Sequence changes at the interface of a minibinder for a Spiroplasma sugar-phosphate isomerase

The target is a sugar-phosphate isomerase of the RpiB/LacA/LacB family from an unclassified Spiroplasma, and the sequence used may be one domain of it: MKIAIGALNVSKEYYEELVKFIEKELKLTVSSKFVDENIVKVNKKINSLLENKFVDLAVMIEPFGIASFMIGSKNKNVICAPACDELTAKMTKRHNNSNLLIIASAITGLEMAKQISKNFLTTPYDGGRHQVRVDMLKSLLEGE
The binder is a minibinder of 78 residues, and the starting design is: STDAEKVEADSKDLQLTINMLREEAKKTKQPKKYFRQLDAVEKKLKASKSFSPPEALAAARRMGISLMAIYKSMLANN

The two are predicted to dock like this:
Amino acid sequence: MKIAIGALNVSKEYYEELVKFIEKELKLTVSSKFVDENIVKVNKKINSLLENKFVDLAVMIEPFGIASFMIGSKNKNVICAPACDELTAKMTKRHNNSNLLIIASAITGLEMAKQISKNFLTTPYDGGRHQVRVDMLKSLLEGE
Amino acid sequence: STDAEKVEADSKDLQLTINMLREEAKKTKQPKKYFRQLDAVEKKLKASKSFSPPEALAAARRMGISLMAIYKSMLANN
């Protein structure tokens, strides 16, 4: 599993602690890391990596999360999950097969963000009960 | 980053978010309702420029929460 993590410069310390947690505690490989002051540029890079299948999952860290969510929602290959708690991250991943987690670093505490990221990155997609629904939606979006 | 740098970055992010939400509001059934809500947040953002850095950071957090609630309301009406 390949993971990208992006952040704004202002969230750099929060980003560094979360990357450390993901790599050292969860023992996951972060293959792509971006920190920039330009929120549109970072999100376009993250969205491109997901779209082109260079990464399987991505995390975007910025103070409020709204602009990143709006940018990602305009890309049909990006399924955004703005999560604010551990259960929401699990249910979003299980039901919708979300591939982008957006964390609002000015709103969500770092310890909560660690739990949200763990649930998002380590919870498998629930293909049994929901795969038929997801496959049907993908077929409709492709015009079949 | 210093508190002053965070205040400036938050202000730019919030203003960009307000601008993006105004464009989304045009697509709703009630654009004037959302314009009034967004104008109120923008007024608070401008007023916060005179705050101390800790107060400005706290105000930015509240504005971010308000903008998320406005966006969720727009999604519920689409």
């Amino acid at each position: 599993m390949k993971i990208a993590i992006g952040a704004l410069n202002v969230s750099k310390e929060y980003y560094e602690e979360l990357v450390k947690f993901i790599e050292k505690e969860l023992k996951l490989t972060v293959s792509s890391k971006f920190v920039d002051e330009n929120i549109v540029k970072v999100n376009k890079k993250i969205n491109s990596l997901l779209e082109n299948k260079f990464v399987d999952l991505a995390v975007m860290i910025e103070p409020f999360g709204i602009a990143s969510f709006m940018i990602g929602s305009k890309n049909k290959n990006v399924i955004c999950a703005p999560a604010c708690d551990e259960l929401t991250a699990k249910m979003t991943k299980r039901h919708n097969n979300s591939n982008l987690l957006i964390i609002a670093s000015a709103i969500t505490g770092l310890e909560m963000a660690k739990q949200i990221s763990k649930n998002f990155l380590t919870t498998p997609y629930d293909g049994g009960r929901h795969q038929v629904r997801v496959d049907m939606l993908k077929s409709l979006l492709e015009g079949e | 980053s210093t508190d002053a740098e965070k205040v400036e970055a938050d202000s730019k992010d919030l203003q960009l978010t307000i601008n993006m939400l105004r464009e989304e509001a045009k697509k709703t059934k009630q654009p004037k309702k959302y314009f009034r809500q967004l104008d109120a947040v923008e007024k608070k953002l401008k007023a916060s420029k005179s705050f101390s850095p800790p107060e400005a950071l706290a105000a930015a957090r509240r504005m971010g929460i308000s903008l998320m609630a406005i966006y969720k309301s727009m999604l519920a009406n689409n």

The site on the target is largely apolar. Its loops supply N9, V10, P63, F64, G65, D85, A106 and I107, its strands L8 and E62, and its helices I39, I66, A67, F69, M70, I71, K74 and L87. The binder meets it with two helices. Along helix 1, K6 and A9 lie against target V10, D10, D13 and L14 against F64, T17 against I66, and M20 and L21 against M70. E24 also touches M70 and forms a salt bridge with K74, while D13 sits near E62, a residue of the same charge. On helix 3, A60 meets F64, I65 meets I107, M68 meets I66, and Y71 covers F69 and M70. R61 adds a side-chain hydrogen bond to the backbone of A106.

All structures here are computed, and the effect of each change is inferred from those models, not measured. Each mutant is compared with the incumbent, the best design so far, which at first is the starting design.

The first mutant combines D10G, L16E and G64N. It is a much poorer predicted binder, so the incumbent stays. On helix 1, G10 only grazes target F64, which D10 had touched firmly, and residue 16 remains at the edge of I39. On helix 3, N64 gains a hydrogen bond to the backbone of F64 and contact with I66. E24 loses M70. Glycine has no side chain to offer F64 and tends to loosen helices, which may contribute, but the three changes are not separated.

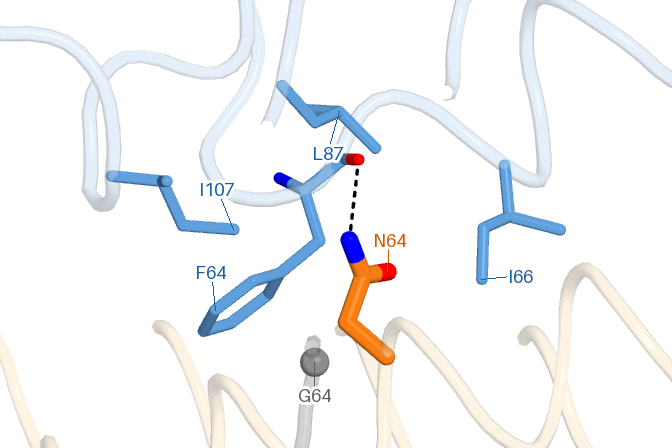
G64N on the binder, with the old side chain in gray, the new one in orange and target residues F64, I66, L87 and I107 in blue. Only one of the repeated predictions is pictured each time, with dashes for its possible hydrogen bonds; the text counts only contacts that most of the models share.

The next mutant carries D13K alone, and predicted binding is strongly reduced. D13 lies on helix 1, against target F64 and near E62. Lysine removes the clash of like charges and still touches F64, and L21 even gains I66. On charge alone this change looks favorable, so the contacts do not explain the loss. The incumbent is kept.

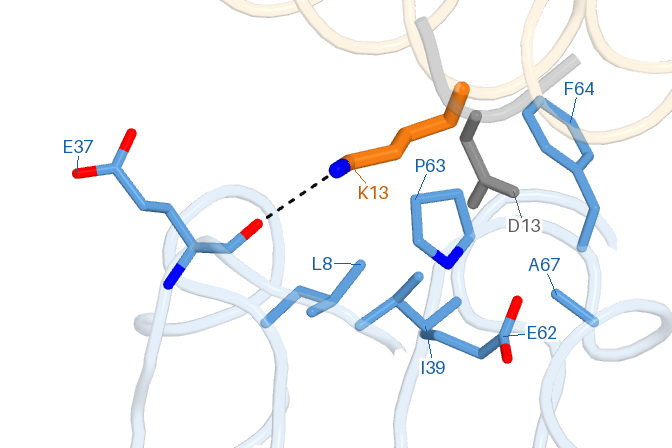
D13K on the binder, beside target residues E62, P63, F64 and I39.

L14I, A60L and R61Y are then made together, and the result is a poorer predicted binder. I14 keeps the contact of L14 with target F64, whereas L60 touches F64 less than the smaller A60 did. Y61 still lies against I107 but no longer has the hydrogen bond of R61 to the backbone of A106. Losing that polar contact is a plausible cause, though the changes came as a set. The incumbent does not move.

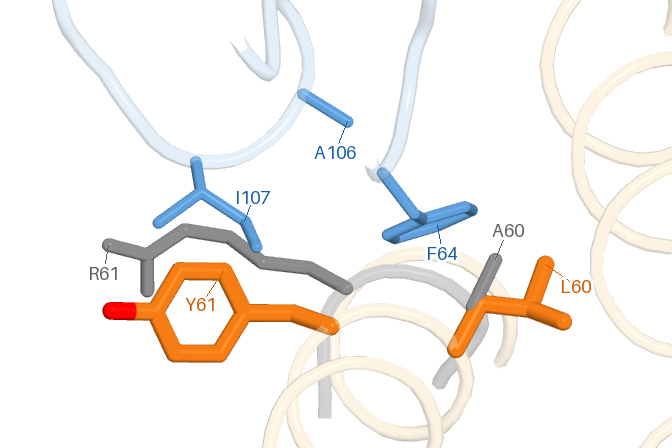
R61Y and A60L on the binder, near target residues F64, A106 and I107.

With L21E, predicted affinity decreases, and the incumbent again remains. L21 sits on helix 1 against target M70. Glutamate there merely brushes I66 and M70. A likely reason is that a charged side chain is poorly suited to these apolar neighbors.

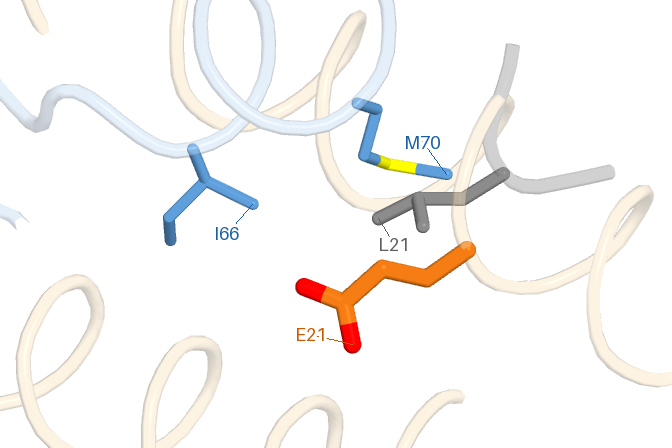
L21E on the binder, with target residues I66 and M70.

A60T leaves predicted binding about unchanged, and it is not carried forward. A60, on helix 3, rests on target F64; T60 only skims it, and D13 loses its own contact with F64 as well. Threonine is only a little larger than alanine and no more than mildly polar, which may be why the site tolerates it.

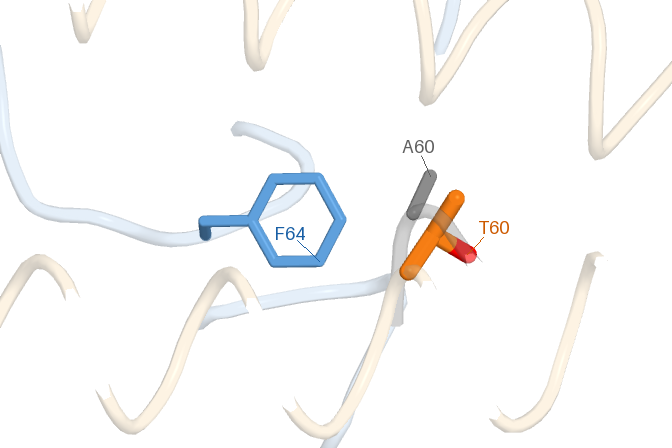
A60T on the binder, with target residue F64.

The mutant A58K is also level with the incumbent, which stays in place. Residue 58 is on helix 3 but has no lasting contact with the target, either as alanine or as lysine. The added positive charge therefore has no evident partner, in keeping with the flat prediction.

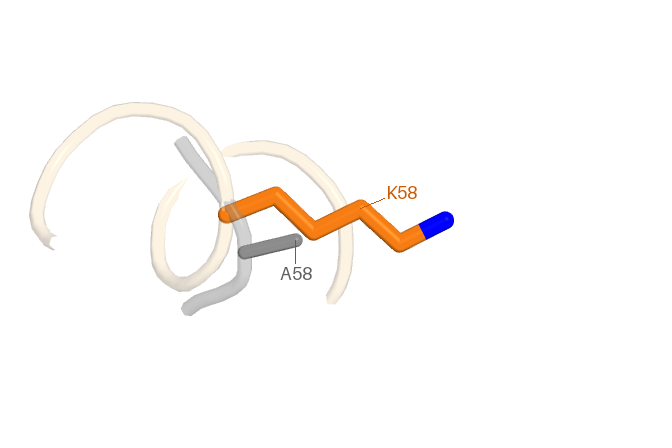
A58K on the binder, with no target residue close enough to be drawn.

R61H gives a predicted loss, so the incumbent is unchanged. H61 still lies against target I107, but the hydrogen bond from R61 to the backbone of A106 is gone; elsewhere, M20 gains I71. Here the change stands alone, and the missing hydrogen bond is the most likely reason. The mutant containing R61Y lost the same bond.

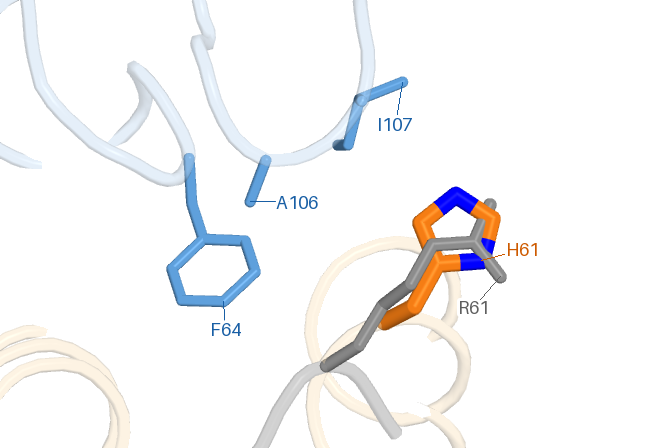
R61H on the binder, with target residues F64, A106 and I107.

L14K, E24A and Y71F come together in the next mutant, a much poorer predicted binder that leaves the incumbent standing. In the incumbent, L14 meets target F64, E24 touches M70 and pairs with K74, and Y71 covers F69 and M70. The model of the mutant does not settle on a trustworthy binding pose, so its new contacts cannot be read. Placing a lysine beside F64 and removing the partner of K74 are both plausible harms, but neither is isolated.

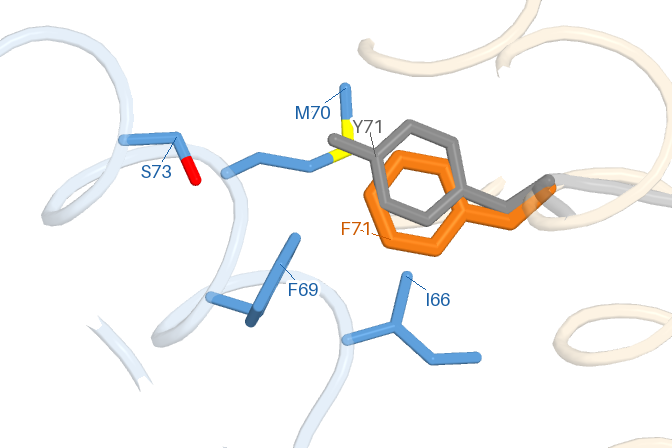
Y71F on the binder, the mutant laid onto the earlier design's pose, with target residues I66, F69, M70 and S73.

L21F returns to the helix 1 position facing target M70, and predicted affinity falls sharply. Once more the model gives no reliable pose, and the incumbent holds. Phenylalanine is apolar, as leucine is, so polarity cannot be the trouble here; its bulkier ring may simply not fit. Together with L21E, this suggests that the position wants an apolar side chain of moderate size.

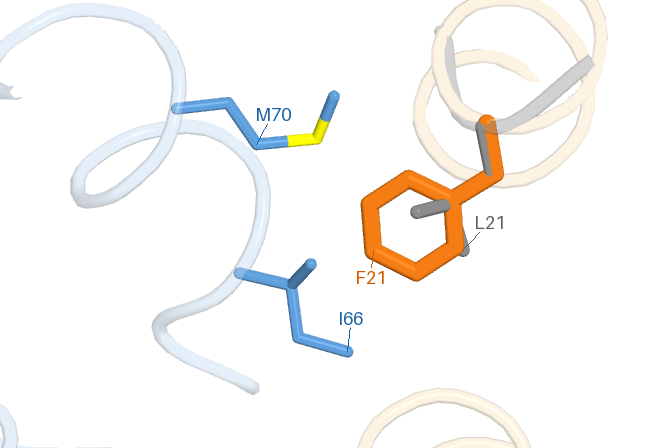
L21F on the binder, the mutant laid onto the earlier design's pose, with target residues I66 and M70.

S1M changes the first residue of the binder, in the loop before helix 1, and predicted binding is improved. This mutant becomes the incumbent. S1 only grazes target V10, whereas M1 lies firmly against it, and L21 also gains I66. The longer, apolar methionine probably suits V10 better than the small, polar serine does.

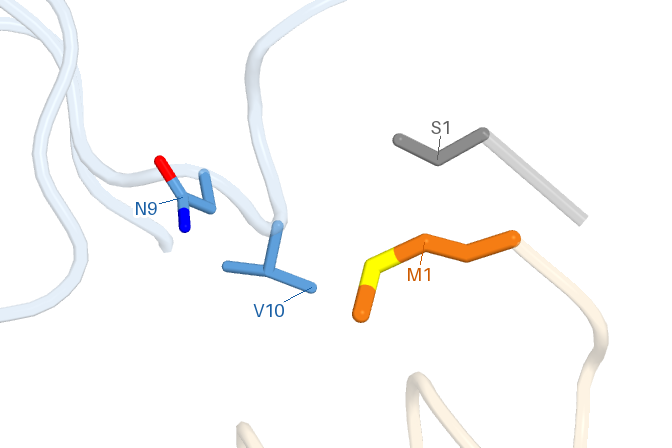
S1M on the binder, with target residues N9 and V10.

D13E, I65Y and K72H are added to that design, and the combination is a better predicted binder, so all three are carried forward. E13 reaches target I39 as well as F64, although it stays close to the like-charged E62. Y65 keeps I107 and adds L140. H72 has no lasting contact, whereas K72 had touched L87 and T88. The extra reach of glutamate over aspartate may help, but the gain cannot yet be assigned to any one change.

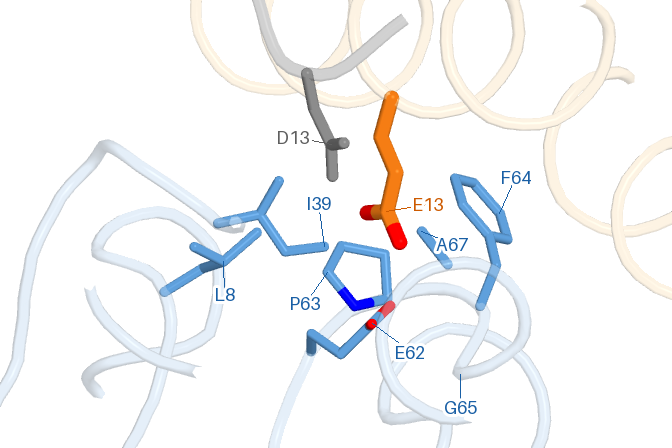
D13E on the binder, beside target residues I39, E62, P63 and F64.

H72M, on helix 3 of the new incumbent, makes a poorer predicted binder and is dropped. M72 finds a contact of its own, target M91, where H72 had none. Meanwhile K6 loses V10, and E13 exchanges I39 for L8 and moves away from E62. An added apolar contact does not pay here, and the shifts on helix 1 give no clear reason for the loss.

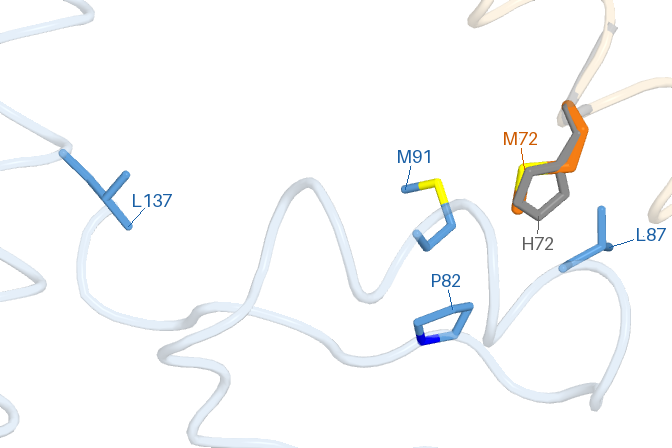
H72M on the binder, with target residues P82, L87, M91 and L137.

E13I leaves predicted binding about the same, and the incumbent keeps its glutamate. I13 touches target L8, P63 and F64 in place of I39 and F64, and it is no longer a like charge beside E62; Y71 loses I66. An apolar side chain is at home among L8, P63 and F64, which may balance what is lost elsewhere.

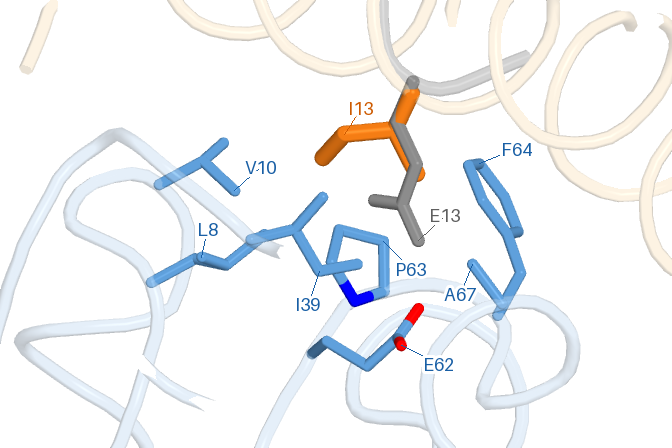
E13I on the binder, beside target residues L8, I39, E62, P63 and F64.

Y71S, on helix 3, has no clear effect on predicted affinity either, and the incumbent stays. Y71 covers target I66, F69 and M70, whereas S71 just brushes I66. So much contact disappears at so little predicted cost that the tyrosine ring seems to contribute less than its position suggests.

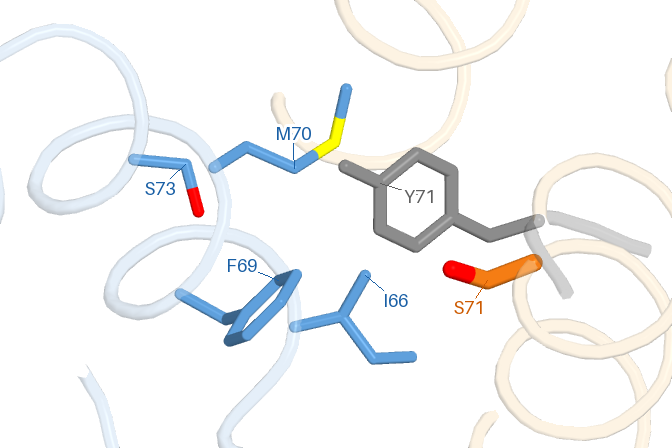
Y71S on the binder, with target residues I66, F69, M70 and S73.

Y71V is likewise on a par with the incumbent, which is retained. V71 lightly touches target I66 and F69 and leaves M70. Small side chains, polar or apolar, are thus both tolerated here in the predictions.

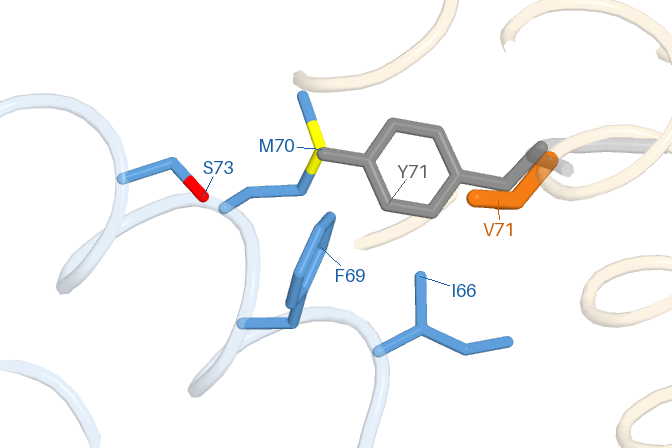
Y71V on the binder, with target residues I66, F69, M70 and S73.

T17A, A60M and M68Y together produce a much poorer predicted binder, and the incumbent is untouched. A17 still meets target I66, and M60 touches F64 as lightly as A60 did. Y68 gathers new contacts with F64, G65, C84 and L87 while keeping I66. Even so, K6 loses V10, E13 leaves I39 for L8 and P63, and Y71 loses I66. The bulk of the tyrosine may disturb the neighboring contacts, but the set does not show which change is to blame.

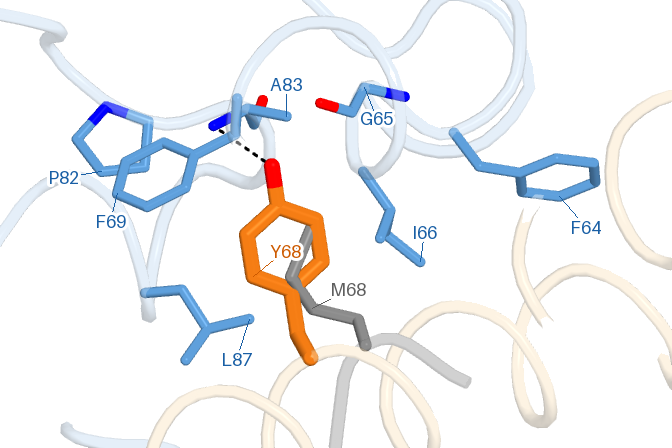
M68Y on the binder, with target residues F64, G65, I66, F69 and L87.

E13S gives a large predicted loss, and the incumbent is kept. S13 touches target P63 and F64 but loses I39, and K6 loses V10. A regained salt bridge between E24 and K74 does not make up for this. Serine is shorter than either glutamate or isoleucine, so lost reach is a reasonable explanation.

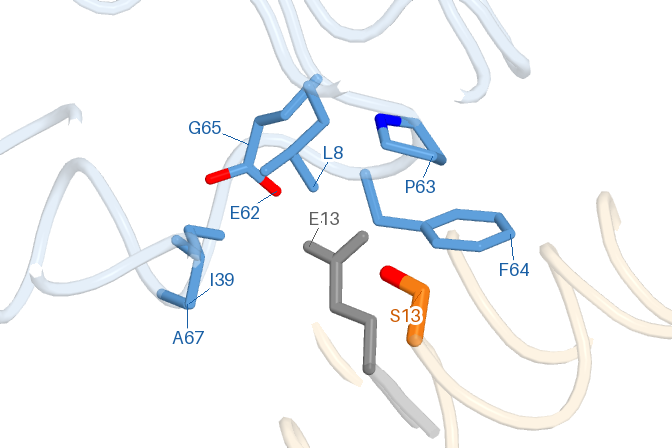
E13S on the binder, beside target residues I39, E62, P63 and F64.

L16A, E24Q and Y71D are combined next, and predicted binding is strongly reduced; the incumbent remains. The whole binder takes up a different pose. Q24 loses target M70, D71 now lies against F64, and A16 only grazes V10. A charged residue at 71 is a plausible problem, since serine and valine are tolerated there, but the other two changes may share in the loss.

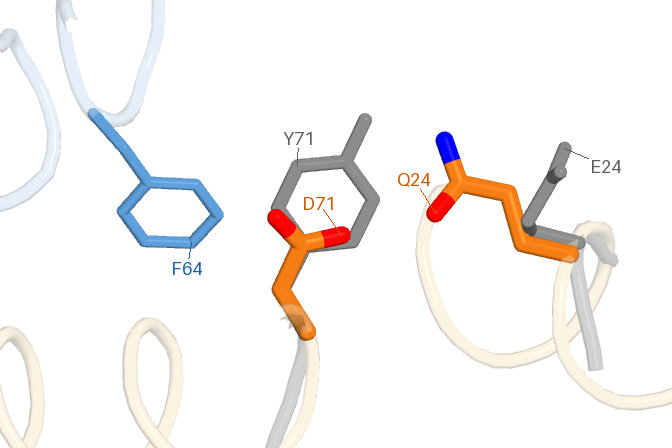
Y71D and E24Q on the binder, with the old binder laid onto the new pose and target residue F64 drawn.

Y65I, on helix 3, restores the isoleucine of the starting design, and the mutant is a better predicted binder than the incumbent, which it replaces. I65 keeps target I107 and gives up L140. The compact, wholly apolar side chain may suit I107 better than tyrosine does. The earlier gain from D13E, I65Y and K72H therefore seems not to have depended on tyrosine.

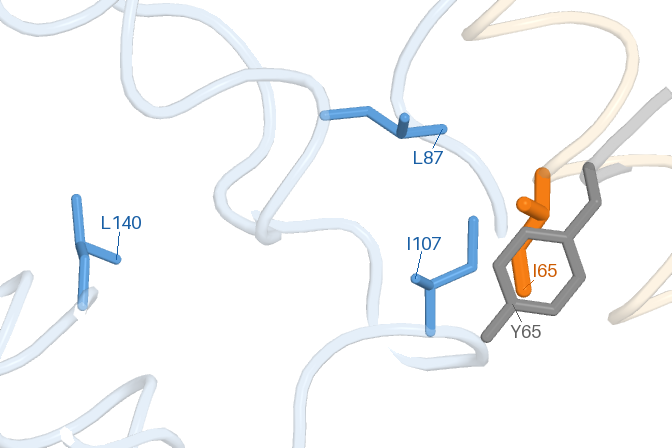
Y65I on the binder, with target residues L87, I107 and L140.

The best design overall is this last mutant, which differs from the starting design by S1M, D13E and K72H and is a far better predicted binder: MTDAEKVEADSKELQLTINMLREEAKKTKQPKKYFRQLDAVEKKLKASKSFSPPEALAAARRMGISLMAIYHSMLANN

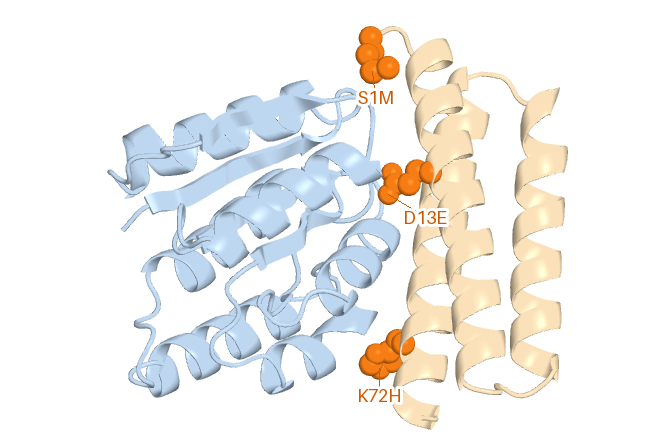
The whole final complex, with the target in pale blue, the binder in pale orange and the side chains that differ from the start as orange spheres.

For this target, the predictions favor a binder whose first helix presents apolar side chains of fitting size. Position 1 gains from methionine against target V10. Position 21 favors leucine beside M70, since glutamate and phenylalanine both do worse. Position 13 favors glutamate or isoleucine near I39, P63 and F64; serine is much poorer, and so is lysine, tried in place of the original aspartate, for reasons the contacts do not show. L14 is best left facing F64, although its replacements were only tried within sets.

On helix 3, R61 is worth keeping for its hydrogen bond to the backbone of A106, and I65 for its contact with I107. Position 60 accepts alanine or threonine, while the sets containing leucine or methionine do worse. Position 71 tolerates serine and valine; aspartate is doubtful, having failed in a set. At position 72 histidine is preferred to methionine, but its advantage over the original lysine is never separated from that of D13E. The main things to avoid are charge or excess bulk against M70 and the loss of the arginine at 61. More contact is not in itself a sign of better predicted binding, as H72M and the set with M68Y both show.